The target is an IS110 family transposase from Rhodobacterales, or possibly one domain of it. The site is formed mainly by parts of two helices and the loops that follow them, and the binder is a 92-residue minibinder.

Target sequence: MKDTIGIDISKDKLDAYWLAKEEHKQFSNDKKGVKALALWAATTGVSRVIFESTGIYHRCVETGLAQHAIGFSRVNPRQARRFGEGAGQLAKTDRVDAVMLAKWGRYYS

Starting binder: DEAWEKFKKEFLDDDDDSKNTAIIIAFIREFSKIMRAIKEGGDFESAKERFRKFVKENGYEKLFYEYIGKAKNPKDFKKNFIKFLKELRKRR

Here is the predicted structure of the unmutated complex.
């Protein structure tokens, strides 16, 4: 089973969750924050970083991760939501968070 | 480790996403994967050879032998890797 990081992307913030260590990190959603995220992701040695394609706010993250050779997967919000519902993780809100994305990424190949 | 924290601070303070920035992050990622494999019971010399090949494929084999290749155990491997990164960062 692959170790993963899930990233919840908003306009101003990146909320990251490293599944195996249950570690949360937050970075700014700009060039500086993406560099810090890429460095942190690199130090974890994880196989894949997972985030949803949500509007335009994922562009900085996607560019920075590709630029720094960090493997990533973009997932459809509906697929991520359905995974959460099937796994019993998405109970009380419509929002898919970094924890859910990290768990989804463990099964996504 | 004080040397690692100092390196990270200086690296993140650099303004440019240079070619060296990307390769440094790539080396950190591969090194971290290798160190996890050693911690999980992997053979040190096999892991070091795997990292040598990765470094060679990226054009830095001479620098590998100067620093990392001298390491005889995982503790020295990590220490020498940090020295390798410091030198690579200076080549901006």
């Amino acid at each position: 089973m692959k170790d993963t990081i899930g990233i919840d992307i908003s306009k101003d913030k990146l909320d990251a969750y490293w599944l195996a260590k249950e570690e949360h990190k937050q970075f700014s959603n700009d060039k500086k924050g993406v560099k810090a995220l890429a460095l942190w992701a690199a130090t974890t040695g994880v196989s894949r970083v997972i985030f949803e394609s949500t509007g335009i706010y994922h562009r900085c993250v996607e560019t920075g991760l590709a630029q720094h050779a960090i493997g990533f997967s973009r997932v459809n919000p509906r697929q991520a939501r359905r995974f959460g519902e099937g796994a019993g993780q998405l109970a009380k809100t419509d929002r898919v968070d970094a924890v859910m994305l990290a768990k989804w990424g463990r099964y996504y190949s | 480790d004080e040397a690692w924290e100092k390196f990270k601070k200086e690296f993140l303070d650099d303004d440019d996403d240079s070619k060296n920035t990307a390769i440094i992050i790539a080396f950190i990622r591969e090194f971290s994967k290798i160190m996890r494999a050693i911690k999980e019971g992997g053979d040190f010399e096999s892991a070091k050879e795997r990292f040598r090949k990765f470094v060679k494929e990226n054009g830095y084999e001479k620098l590998f032998y100067e620093y990392i290749g001298k390491a005889k155990n995982p503790k020295d491997f990590k220490k020498n890797f940090i020295k390798f990164l410091k030198e690579l960062r200076k080549r901006r």

All structures and outcomes here are a model's predictions, plausible but unverified by experiment. Each step makes one or two swaps in the best design so far, and only improvements are carried forward.

Step 1. Where does the R29Y variant land relative to the starting design?

Result: Above it in predicted binding, so the swap is kept. In the binder's second helix, R29 rests against target A42. Tyrosine keeps that contact, extends across target G45, V46 and I70, and hydrogen-bonds to the V46 backbone. A broad ring with a polar tip seems to suit this patch of small or nonpolar residues and accessible backbone.

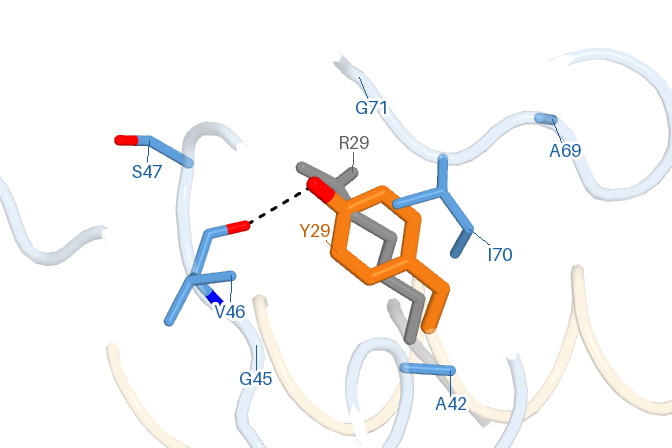
R29Y beside target A42, G45, V46 and I70, with the old side chain gray, the new one orange and target residues blue. Here and below, any dashes link polar atoms that lie close in one sampled model; the text follows the consensus of the predictions, so the two can differ.

Step 2. If we make D14E, do we lose affinity?

Result: No, predicted affinity holds about level. This binder loop residue hydrogen-bonds to target K35 through its own backbone, which glutamate does equally well. D14 stays.

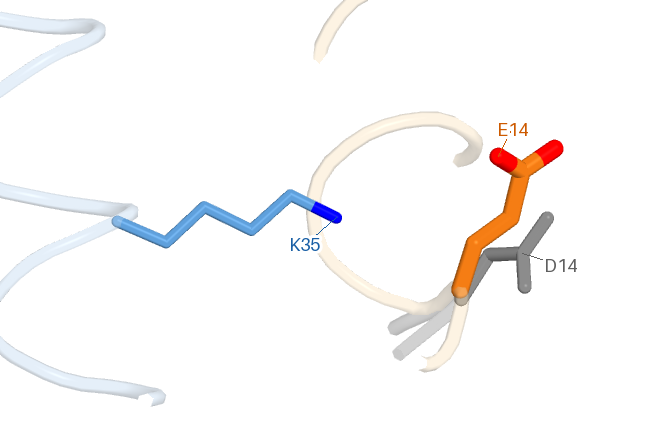
D14E beside target K35.

Step 3. Should I expect D15E with Y29D to leave binding intact, or change it?

Result: Change it, with a large predicted loss. Binder loop residue 15 gives up a faint touch on target K35, aspartate at 29 holds none of the tyrosine's contacts, and the binder shifts position. Trading the ring for a short, charged group is the likelier cause, though the swaps are not separated.

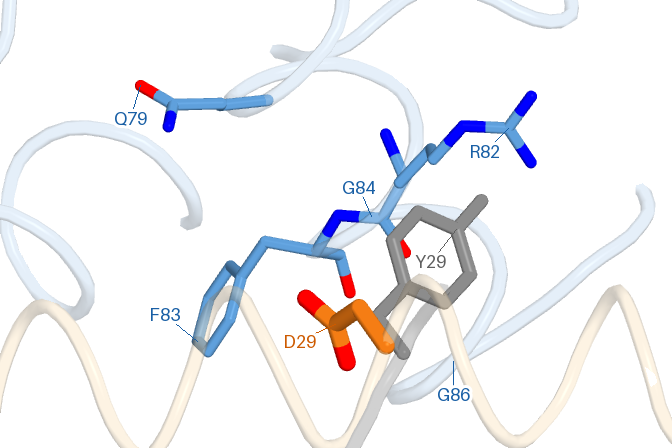
Y29D with target Q79, R82 and F83, the earlier binder laid onto the variant's pose.

Step 4. A basic question: what does S32N do to affinity?

Result: Leaves it about the same in the model. In the second helix, S32 hydrogen-bonds to the backbone of target A42 and T43. Asparagine still leans on T43 but loses those bonds, so they appear dispensable. S32 stays.

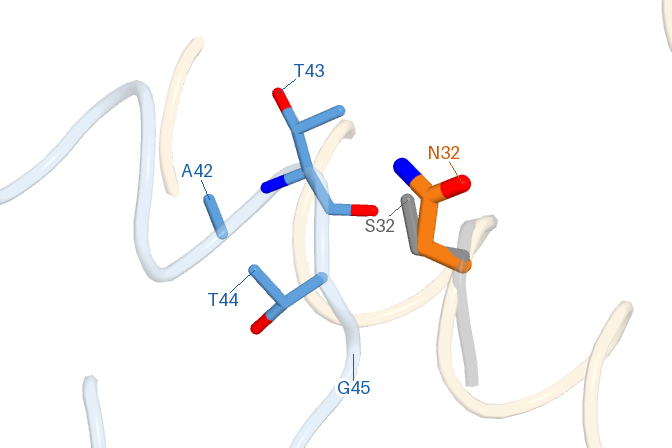
S32N beside target A42 and T43.

Step 5. Where does the variant with A22S and K33Q land relative to the best design so far?

Result: Above it in predicted binding, and both second-helix swaps are kept. Serine at 22, like alanine, only grazes target Q67 and H68. Glutamine at 33 keeps the lysine's contact with target G45 and adds a hydrogen bond to the V46 backbone, while binder Y29 now reaches target A69. An amide is a natural partner for backbone, but neither swap can be credited alone.

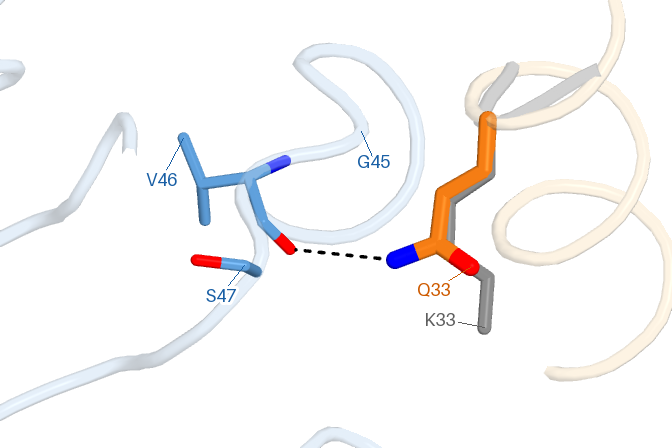
K33Q beside target G45, V46 and S47.

Step 6. If we make R36Y, do we lose affinity?

Result: Yes, predicted affinity falls. Farther along the second helix, R36 forms a salt bridge with target D3, touches G45 and hydrogen-bonds to the T44 backbone. Tyrosine makes no lasting contact, and binder Q33 loses its bond to target V46. The spot apparently calls for arginine's reach and positive charge.

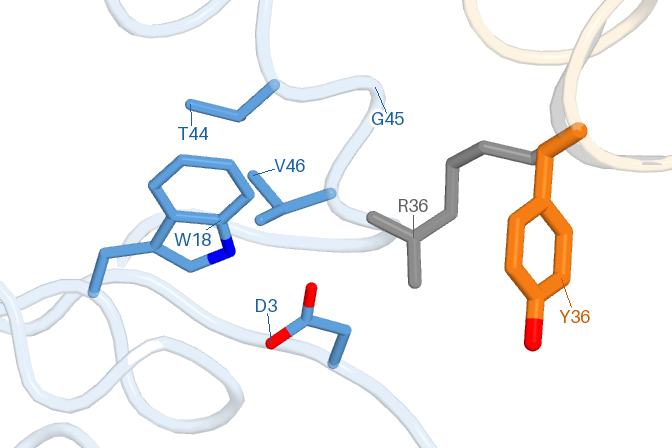
R36Y beside target D3, T44 and G45.

Step 7. Should I expect F11E with I28M to leave binding intact, or change it?

Result: Leave it about intact, as modelled. In the first helix, glutamate at 11 keeps the backbone hydrogen bond to target K35 but loses the ring's packing against K35 and L39. In the second, methionine at 28 moves from target A42 and T43 to L39, which binder I25 also reaches. These new contacts may offset the missing ring. Neither swap is kept.

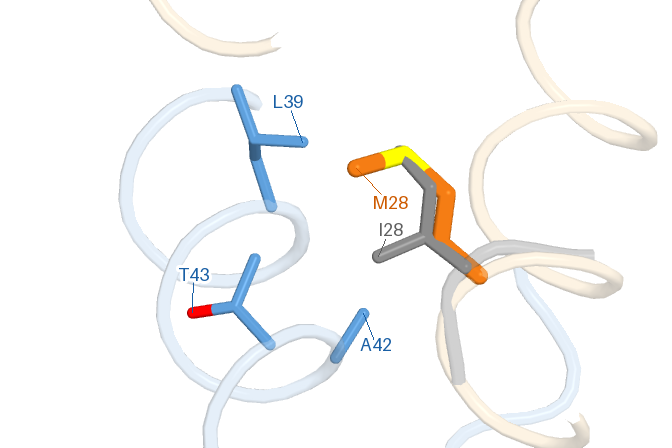
I28M beside target L39, A42 and T43.

Step 8. What do K8D and D14N together do to affinity?

Result: Reduce it greatly in the prediction, which no longer places the binder reliably. In the first helix, K8 lies against target L39, a nonpolar contact that short, charged aspartate is poorly built to make. Since position 14 bonds through its backbone and tolerates glutamate, K8D is the stronger suspect, though untested alone.

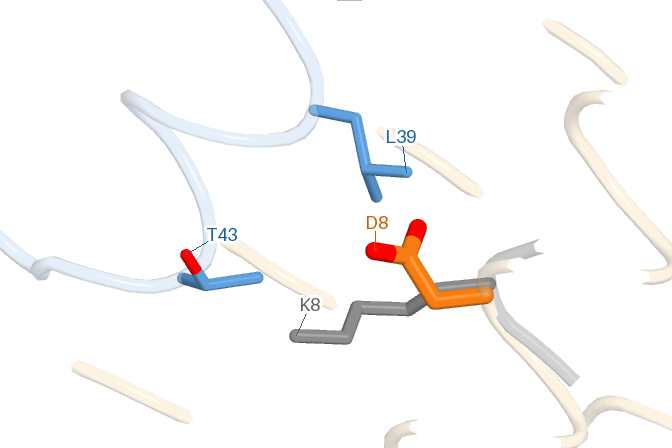
K8D with target L39 and T43, the variant laid onto the earlier design's pose.

Step 9. Where does the L12A variant land relative to the best design so far?

Result: Below it in predicted binding. L12, in the first helix, nestles against target K35, A36 and L39. Alanine only brushes K35 and L39, and binder K8 loses its contact with target L39 too. This surface probably needs more bulk than a methyl group offers.

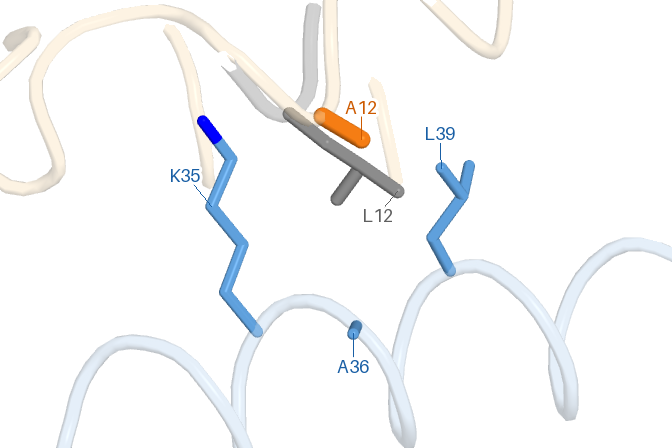
L12A beside target K35, A36 and L39.

Step 10. If we make A26R, do we lose affinity?

Result: No, predicted affinity rises, and the swap is kept. From the second helix, alanine scarcely reaches target H68. Arginine lies along H68 and A69 and hydrogen-bonds to the Q67 backbone. Binder S22 now also bonds to that backbone and to target H68. A long hydrogen-bond donor seems well matched to this helix end, where backbone carbonyls tend to be free.

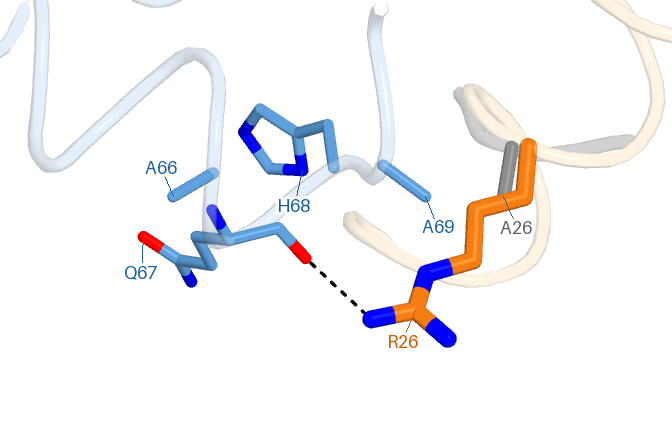
A26R beside target Q67, H68 and A69.

Step 11. Should I expect L12F with Q33E to leave binding intact, or change it?

Result: Change it, and much for the worse in the model. Phenylalanine at 12 meets target K32 and A36 but leaves K35 and L39. Glutamate at 33 loses the bond to the target V46 backbone, perhaps because it lacks glutamine's donor group. Binder W4, R26 and Y29 also shed contacts, and although others appear, the net cost cannot be assigned to either swap.

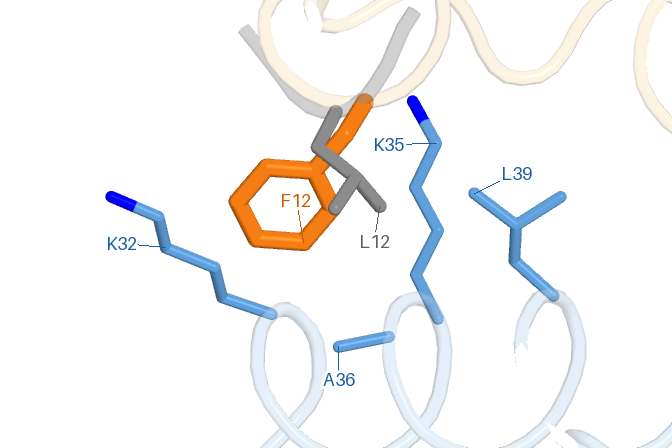
L12F beside target K32, K35, A36 and L39.

Step 12. What do F11N and S22Y together do to affinity?

Result: Lower it sharply in the prediction, leaving no dependable bound arrangement. The swaps remove the ring that covers target K35 and L39 and the serine that bonds to target Q67 and H68. Losing that ring is tolerated in step 7, alongside I28M, so crowding by tyrosine at 22 is a plausible but unproven cause.

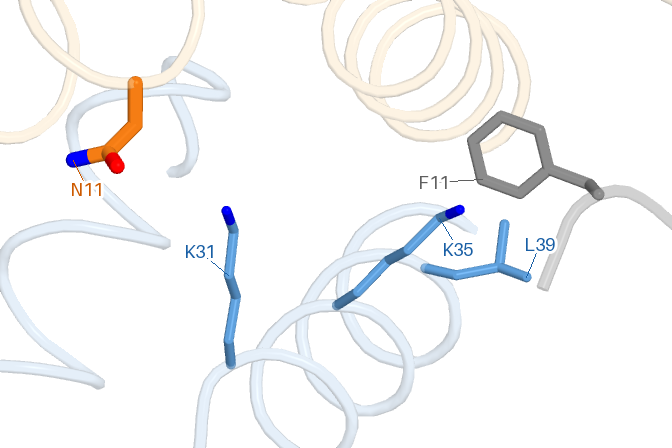
F11N with target K31, K35 and L39, the variant laid onto the earlier design's pose.

Step 13. Where does the Y29V variant land relative to the best design so far?

Result: Far below it in predicted binding. Valine still touches target A42, but misses G45, A69 and I70 and cannot bond to the V46 backbone. Binder S32 also loses its bond to target T43. Being nonpolar is apparently not enough here without tyrosine's reach, ring or hydroxyl.

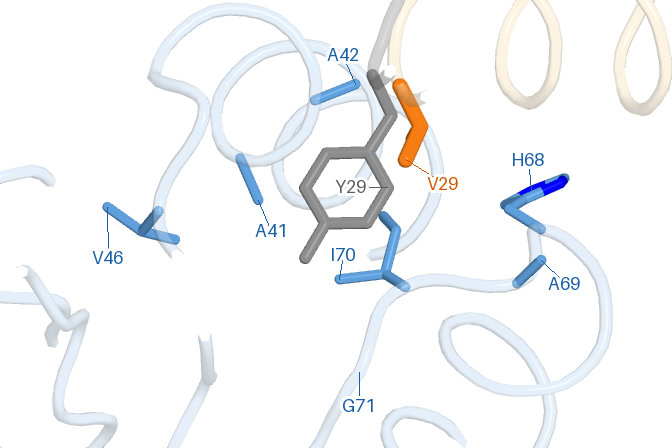
Y29V beside target A42, V46, A69 and I70.

Step 14. If we make D17F and I28V, do we lose affinity?

Result: Yes, predicted affinity falls steeply, and the binder settles differently. Loop residue 17 trades a salt bridge with target K31 for contact with target R106. Residue 28 leaves target A42 for F83, G86, A87 and L90. The lost charge pair or the shorter side chain could each weaken the original arrangement.

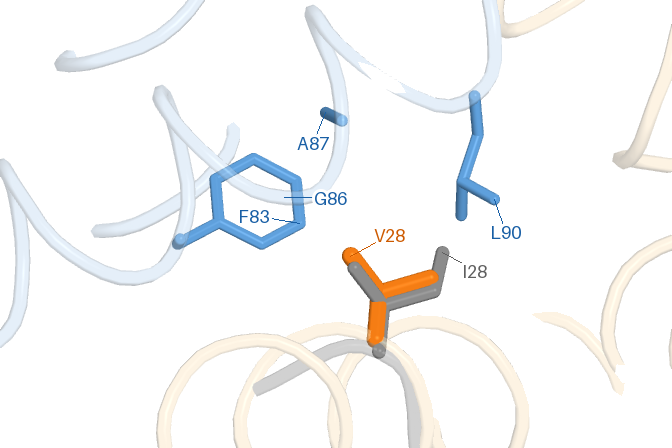
I28V with target F83, G86, A87 and L90, the earlier binder laid onto the variant's pose.

Step 15. Should I expect D14K to leave binding intact, or change it?

Result: Leave it essentially intact, as computed. The backbone hydrogen bond to target K35 survives even a reversal of charge, which suggests the side chain matters little. D14 stays.

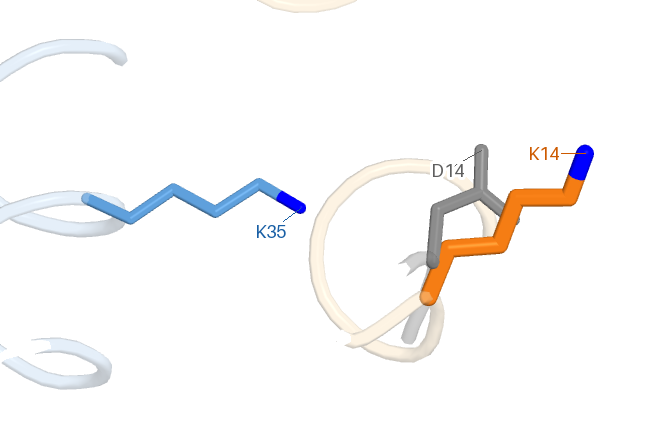
D14K beside target K35.

Step 16. What does I25Q do to affinity?

Result: Reduces it greatly in the model, which cannot settle on a placement for the binder. I25, in the second helix, sits against target A38 and H68, between the site's two helices. A polar amide there would probably give up water without finding good partners.

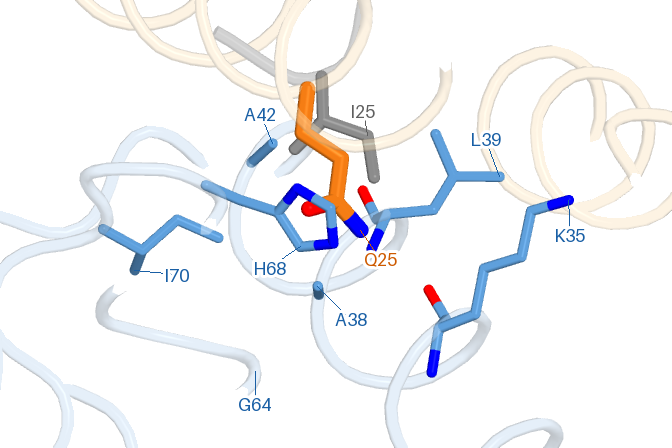
I25Q with target A38, L39 and H68, the variant laid onto the earlier design's pose.

Step 17. Where does the variant with I28W and R36M land relative to the best design so far?

Result: Far below it in predicted binding, with no trustworthy placement. Methionine cannot reproduce the salt bridge from binder R36 to target D3, and tryptophan may be too large where I28 meets target A42. The first idea fits step 6, but the two effects are not separated.

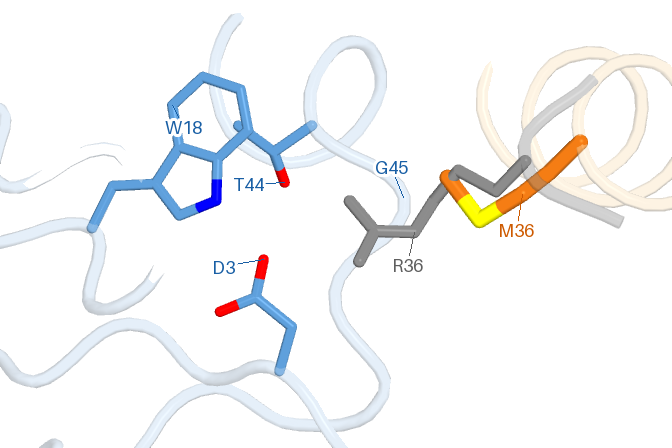
R36M beside target D3, T44 and G45.

Step 18. If we make L12Y and T21F, do we lose affinity?

Result: No, predicted affinity is roughly kept. Tyrosine at 12 retains contact with target K35, A36 and L39 and adds hydrogen bonds to K35 and the K32 backbone. In the second helix, phenylalanine at 21 presses against target K35 and H68, which threonine only skims. Binder W4, K8 and F11 lose contacts, perhaps cancelling the gains. Neither swap is kept.

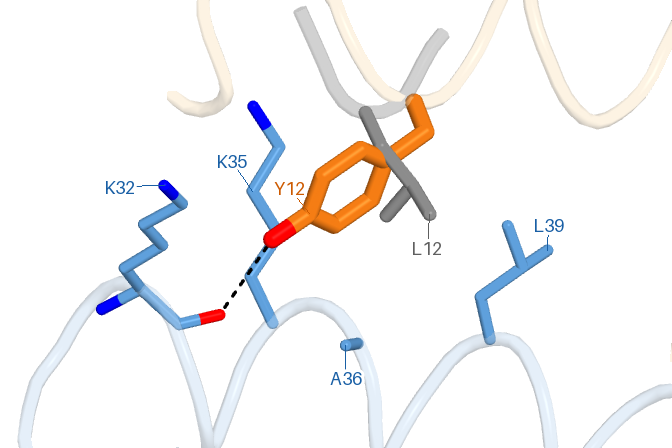
L12Y beside target K32, K35, A36 and L39.

The best design overall comes from step 10 and carries A22S, A26R, Y29 in place of R29, and K33Q. Its predicted binding is far better than the start's, and its interface is modelled with confidence.

Final binder: DEAWEKFKKEFLDDDDDSKNTSIIIRFIYEFSQIMRAIKEGGDFESAKERFRKFVKENGYEKLFYEYIGKAKNPKDFKKNFIKFLKELRKRR

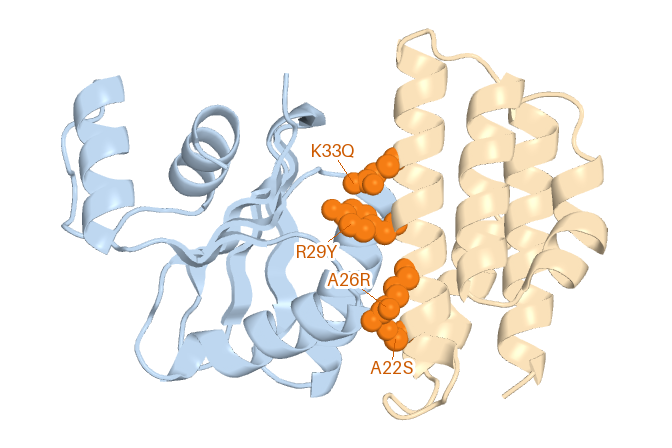
The final complex, with the target pale blue, the binder pale orange and side chains that differ from the start as orange spheres.

The predictions favor a binder whose second helix combines nonpolar packing with hydrogen bonds to the target's backbone. Its core is isoleucine at 25 against target A38 and H68, and tyrosine at 29 across target A42, G45, A69 and I70, bonded to V46. Arginine suits 26, by target Q67, and 36, by target D3. Serine at 22 and glutamine at 33 add polar contacts, though their benefit is seen only as a pair. In the first helix, position 12 prefers a sizeable side chain such as leucine against target K35, A36 and L39, while 14 and 32 tolerate some change.

The predictions argue against a polar amide at 25, short side chains at 12 or 29, and losing the positive charge at 36. With less certainty, because the evidence comes from paired swaps, they also discourage acids at 8 or 33, very bulky residues at 22 or 28, and giving up the salt bridge between binder D17 and target K31.